Substitutions in a minibinder against a CCA-adding enzyme C-terminal domain-containing protein

The target was a CCA-adding enzyme C-terminal domain-containing protein from the Terrabacteria group.

Target sequence: MLRLAVLLHDVGKPATATPDGAFHGHENVGADLARDAMTRLRFSNAEIDRVARLVRLHLRPVFYEPEWRDGAVRRLARDAGDLVWTLLALARADVAASAYPDRWKLEQLESRLHRVREETPSRMRIPVTGRDVMRVRGLPPGPEVGRIKAELEELVLDGTLPPEREALLAWLRDAQTRS

Starting binder sequence: SIFEELKSKLQNKEFDEKIELLKKVFKKDLTKEEKQALFYFMIVEVGENEEMIIEIIELHKRLQ

Structures and outcomes alike were computed, so each verdict rests on a modelled interface rather than a measurement.

The first mutant of the binder, Lys32→Glu/Tyr40→Leu/Glu48→Leu, had much weaker predicted binding than the starting design, which remained the parent. Glu32 lost the salt bridge that lysine had made with target Asp10. In the binder's third helix, Tyr40 had lain against target Leu8, Val51 and Val55, whereas the smaller leucine met Leu7 and Val51. Binder loop residue 48 also let go of target Trp85. Any of these losses could have contributed.

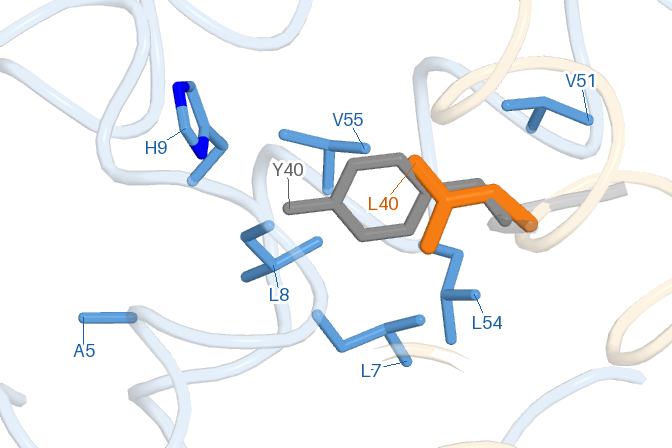
Tyr40→Leu near target Leu7, Leu8, Val51 and Val55, with the old side chain gray, the new one orange and target residues blue. These views use one predicted model apiece and draw its polar contacts as dashes; the text follows the consensus of the predictions, so the two can differ.

Tyr40→Arg/Ile57→Val/His60→Tyr was predicted to diminish binding greatly, and the binder could not be placed reliably. Arginine brought a charge to a position facing hydrophobic target side chains, a likely penalty. The fourth-helix substitutions may also have disturbed the contacts of Ile57 with target Ala93 and His60 with target Leu7.

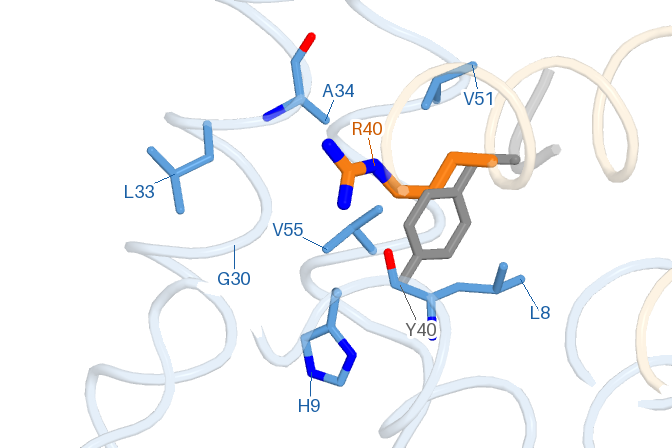
Tyr40→Arg overlaid on the parent's pose, beside target Leu8, Val51 and Val55.

With Gln36→Asn/Gly47→Ser/Gln64→Tyr, predicted affinity decreased sharply and the binder sat differently. Asn36, a methylene shorter than glutamine, lost the hydrogen bond to the backbone of target Leu7. Binder loop residue 47 moved from the edge of target Thr86 and Ala89 to graze Val11 and Pro14, while the terminal Tyr64 met target Arg3. The original arrangement may have needed glycine's small size or backbone freedom.

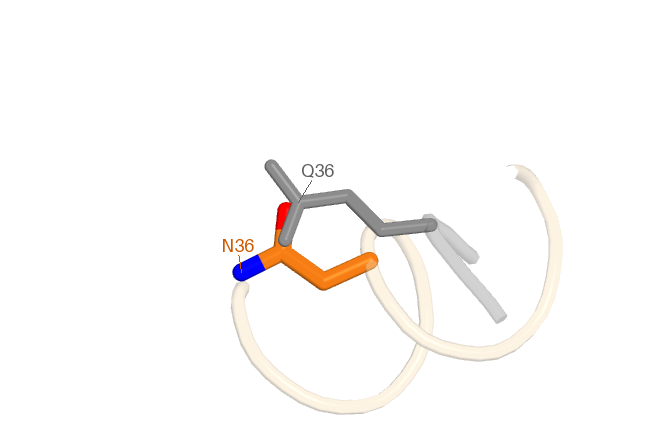
Gln36→Asn, with the parent binder superimposed on the mutant's pose.

Phe3→Ile/Leu38→Val/Ile54→Ala was predicted to boost binding, and this mutant became the parent. Ile3, in the first helix, kept phenylalanine's contact with target Leu41 and added target Phe43. Val38 only brushed those two residues, where leucine had rested against them, and Ala54 similarly drew back from target Ala93. Smaller side chains may have let the helices settle better, although the contacts alone did not explain the gain.

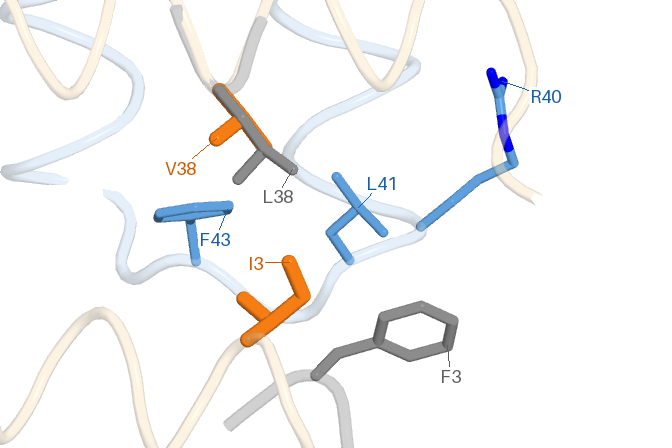
Leu38→Val and Phe3→Ile beside target Arg40, Leu41 and Phe43.

Predicted binding was far weaker for Ile3→Trp/Phe39→Val/Tyr40→Val, which gave no dependable placement. In the parent, Tyr40 covered target Val51, Leu54 and Val55, a span probably beyond valine's reach. Tryptophan may also have been too bulky beside target Leu41 and Phe43. Phe39 had only skimmed target Leu4, so it had little contact to lose.

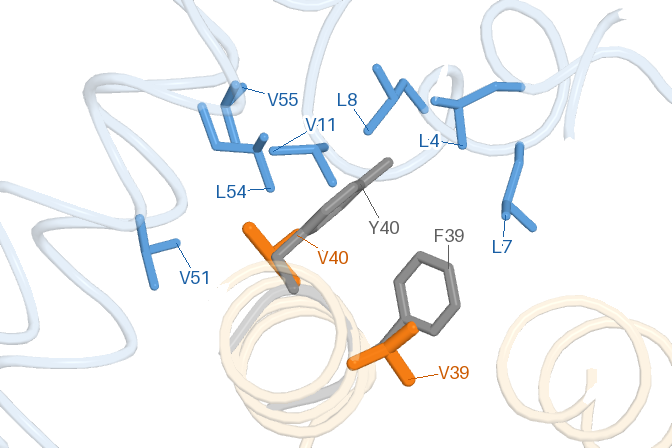
Tyr40→Val and Phe39→Val on the parent's pose, with target Leu4, Val51, Leu54 and Val55.

Gln36→Phe/Ile43→Leu/Ala54→Ile was predicted to be harmful. Phe36 exchanged this parent's hydrogen bond to target Asp10 for broad packing that included target Leu7, Leu8, Val11 and Val55, and Ile54 regained target Ala93. However, Leu43 lost target Leu54 while keeping Leu90, and binder Lys61 came near the like charge of target Arg3. The extra hydrophobic contact apparently did not offset the costs.

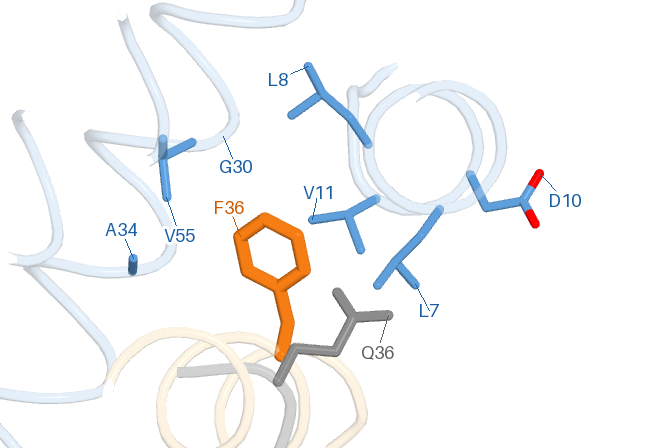
Gln36→Phe among target Leu7, Leu8, Asp10, Val11 and Val55.

Predicted affinity decreased steeply with Glu34→Asp/Ala37→Leu/Phe41→Tyr, all in the third helix. Glu34 had lain along target Ala37 and Leu41 and formed a salt bridge with target Arg40; the shorter aspartate held none of these. Leu37 still touched target Met38. Tyr41 kept target Phe43 and hydrogen-bonded to Glu47 but lost Met38 and Val51, suggesting that its hydroxyl displaced the ring. Binder Glu45 also approached target Glu47, a possible repulsion.

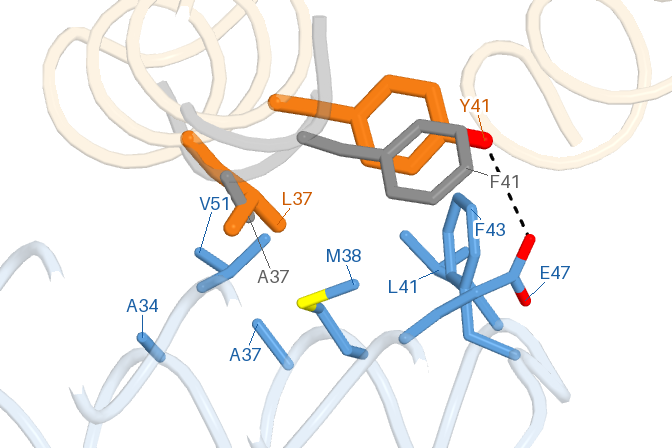
Phe41→Tyr and Ala37→Leu with target Met38, Phe43, Glu47 and Val51.

Tyr40→Leu/Glu48→Ile/Lys61→Ile was predicted to be very harmful, leaving the binder's position uncertain. In the parent, Tyr40 had met the target patch around Val55, Glu48 had met target Trp85, and Lys61 target Leu2. As in the first mutant, binder positions 40 and 48 became aliphatic together, so their effects could not be separated.

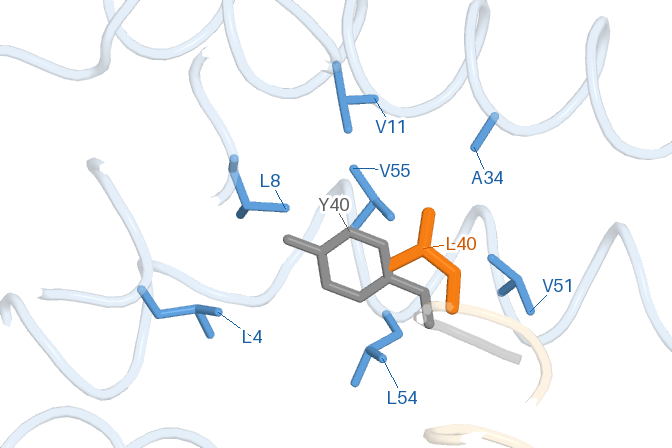
Tyr40→Leu superimposed on the parent's pose, facing target Val51, Leu54 and Val55.

For Phe39→Val/Ile43→Ala/Ile53→Glu, predicted binding was much weaker, and no convincing complex emerged. Ile43 had bridged target Leu54 and Leu90, while Ile53 in the fourth helix nestled against target Ala89, Leu90 and Ala93. Truncating one and charging the other plausibly left a gap and a poorly solvated carboxylate on the same nonpolar surface.

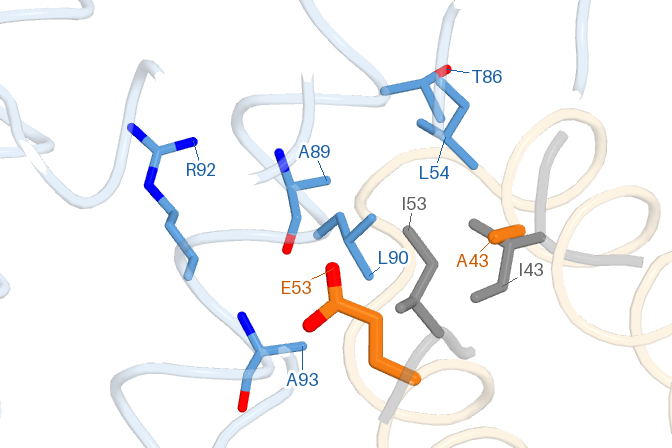
Ile53→Glu and Ile43→Ala on the parent's pose, near target Leu54, Ala89, Leu90 and Ala93.

Glu34→Arg/Gln36→Lys/Lys61→Pro was predicted to diminish binding severely, with no trustworthy pose. Arg34 put a positive charge where glutamate had paired with target Arg40, and Pro61 risked distorting the fourth helix. Lys36 might in principle have replaced glutamine's hydrogen bond to target Asp10 with a salt bridge, but any such benefit did not rescue the mutant.

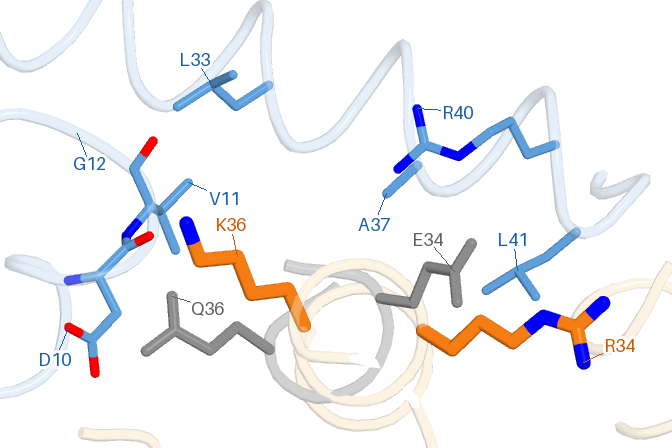
Glu34→Arg and Gln36→Lys overlaid on the parent's pose, with target Asp10, Ala37, Arg40 and Leu41.

Predicted affinity increased with Lys13→Gly/Phe39→Lys/Tyr40→Phe, and all three substitutions passed into the new parent. Phe40 kept target Leu54 and Val55 and exchanged Val51 for His58. Dropping the hydroxyl while keeping the ring may have suited this largely nonpolar patch. Binder loop residue 13 had no lasting target contact before or after, and Lys39 gave up only a glancing one with target Leu4, though either could have helped indirectly.

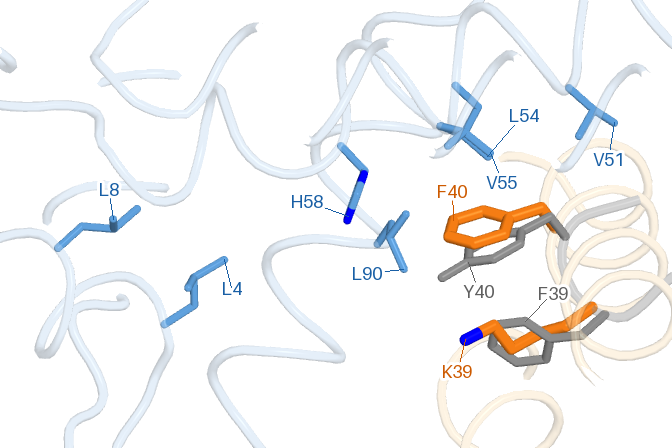
Tyr40→Phe and Phe39→Lys with target Leu4, Val51, Leu54, Val55 and His58.

Phe40→Leu/Ile43→Leu/Ile57→His made predicted binding far weaker. Leu40 reached target Val51 and Val55 but not Leu54 or His58, and Leu43 retained only a light touch on target Leu54. His57 left target Ala93. Binder Ala37 also lost target Ala34, and binder Glu50 lost its packing with target Arg92 and Ala93, suggesting that both helices had loosened.

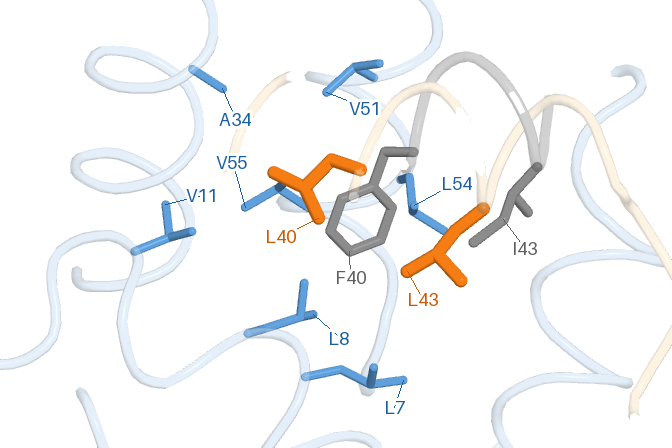
Phe40→Leu and Ile43→Leu beside target Val51, Leu54 and Val55.

The mutant Phe40→Val/Phe41→Tyr/Ile53→Tyr showed a large decrease in predicted affinity and could not be positioned with confidence. It removed the ring at binder position 40 and added a hydroxyl to Phe41, which had sat among target Met38, Phe43, Glu47 and Val51. Tyr53 may also have been too large for isoleucine's place against target Ala89, Leu90 and Ala93.

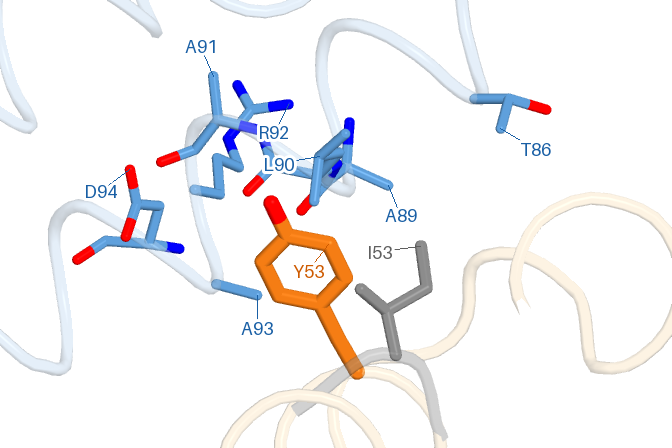
Ile53→Tyr placed on the parent's pose, next to target Ala89, Leu90 and Ala93.

Leu30→Thr/Val44→Thr/Ala54→Gly was predicted to diminish binding. Threonine, shaped like valine but more polar, preserved the contacts of binder position 44 with target Arg50, Val51 and Leu54 but lost Leu83. Thr30, in a loop, gave up a marginal contact with target Leu41, which binder Ile3 picked up. Gly54 still grazed target Ala93, although glycine may have made the fourth helix less stable.

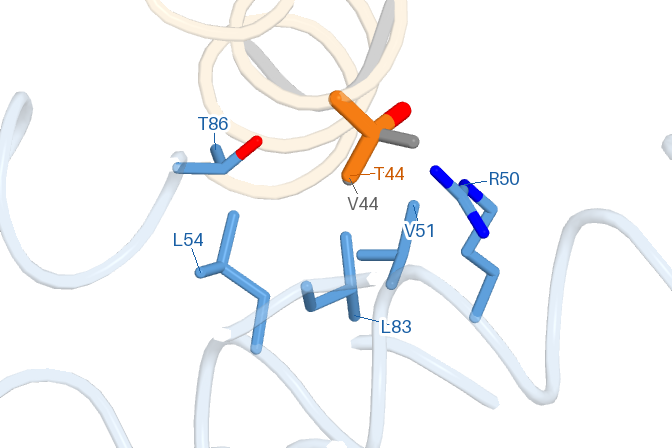
Val44→Thr among target Arg50, Val51, Leu54 and Leu83.

With Ile3→Phe/Leu30→Ala/Val44→Gln, predicted binding was much weaker and the pose unresolved. A long, polar glutamine probably fitted poorly where valine had tucked between target Val51, Leu54 and Leu83. The mutant also restored the starting bulk at binder position 3, beside target Phe43, and shortened Leu30 near target Leu41, so the cause remained uncertain.

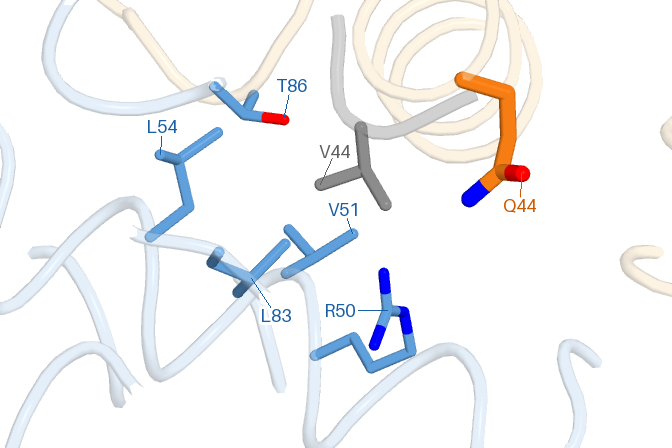
Val44→Gln on the parent's pose, with target Arg50, Val51, Leu54 and Leu83.

Glu34→Leu/Glu50→Arg/Ile57→Val was predicted to be highly harmful, and its modelled placement was unreliable. Glu34 had paired with target Arg40, while Glu50 had paired with target Arg103 and leaned on Arg92 and Ala93. Both carboxylates were gone, and an arginine at binder position 50 would likely be repelled by the target's nearby arginines. Val57 also offered less reach toward target Ala93.

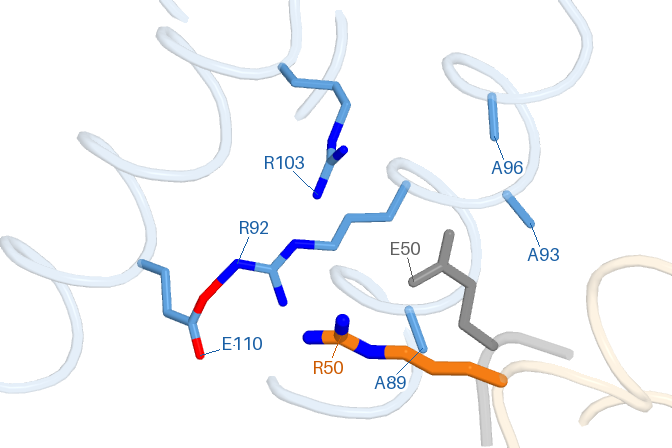
Glu50→Arg near target Arg92, Ala93 and Arg103.

Leu22→Ala/Val38→Ala/Leu63→Asn was predicted to be harmless, performing about as well as the parent, which was retained. Binder positions 22 and 63, in the second and fourth helices, made no persistent target contact in either form. Ala38 lost only a faint contact with target Leu41, consistent with all three lying outside the core of the interface.

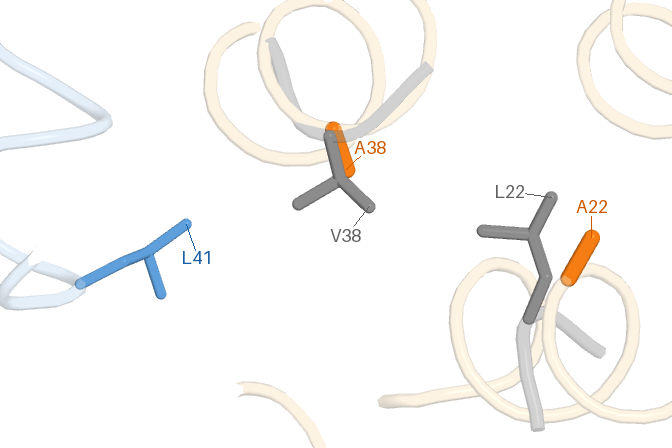
Val38→Ala and Leu22→Ala, shown with target Leu41.

The best design overall carried Phe3→Ile/Lys13→Gly/Leu38→Val/Phe39→Lys/Tyr40→Phe/Ile54→Ala. Its predicted binding was far stronger than that of the starting design, and its interface was modelled with confidence.

Final binder sequence: SIIEELKSKLQNGEFDEKIELLKKVFKKDLTKEEKQAVKFFMIVEVGENEEMIAEIIELHKRLQ

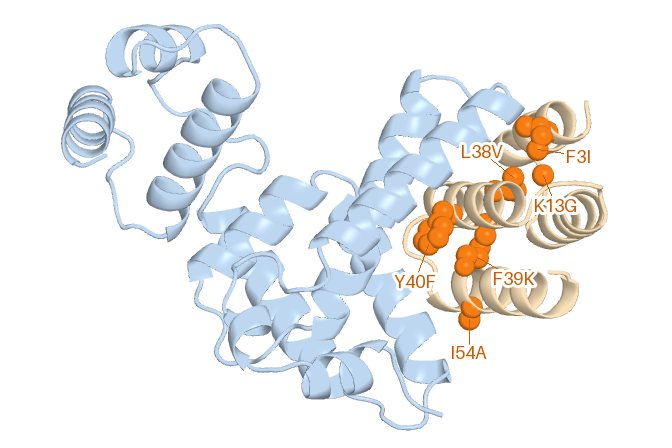
The whole final complex, with the target pale blue, the binder pale orange and side chains that differ from the start as orange spheres.

Against this target, the predictions favored a hydrophobic face on the binder's third helix: Phe40 against target Leu54, Val55 and His58, Phe41 against target Met38, Phe43 and Val51, and the β-branched Ile43 and Val44 around target Leu54. In the fourth helix, they favored aliphatic Ile53 and Ile57 near target Ala93, with a small alanine at binder position 54. In the first helix, Ile3 rested on target Phe43.

Around that core, the favored design paired binder Glu34 with target Arg40, binder Glu50 with target Arg103, and binder Lys7 with target Glu47. In the binder's loop, Gly47 made a backbone hydrogen bond to target Thr86 and Glu48 lay against target Trp85.

Because every mutant combined substitutions, these preferences are inferences. The most consistent was for an aromatic ring at binder position 40, since every mutant lacking one had much weaker predicted binding. The predictions also argued against a hydroxyl on binder Phe41, polar residues at 44, charge or bulk at 53, leucine or alanine at 43, and shortening Glu34 or removing the negative charge at 34 or 50. They tolerated changes at the peripheral binder positions 22, 38 and 63, and on the whole favored close fit and complementary charge over added hydrophobic bulk.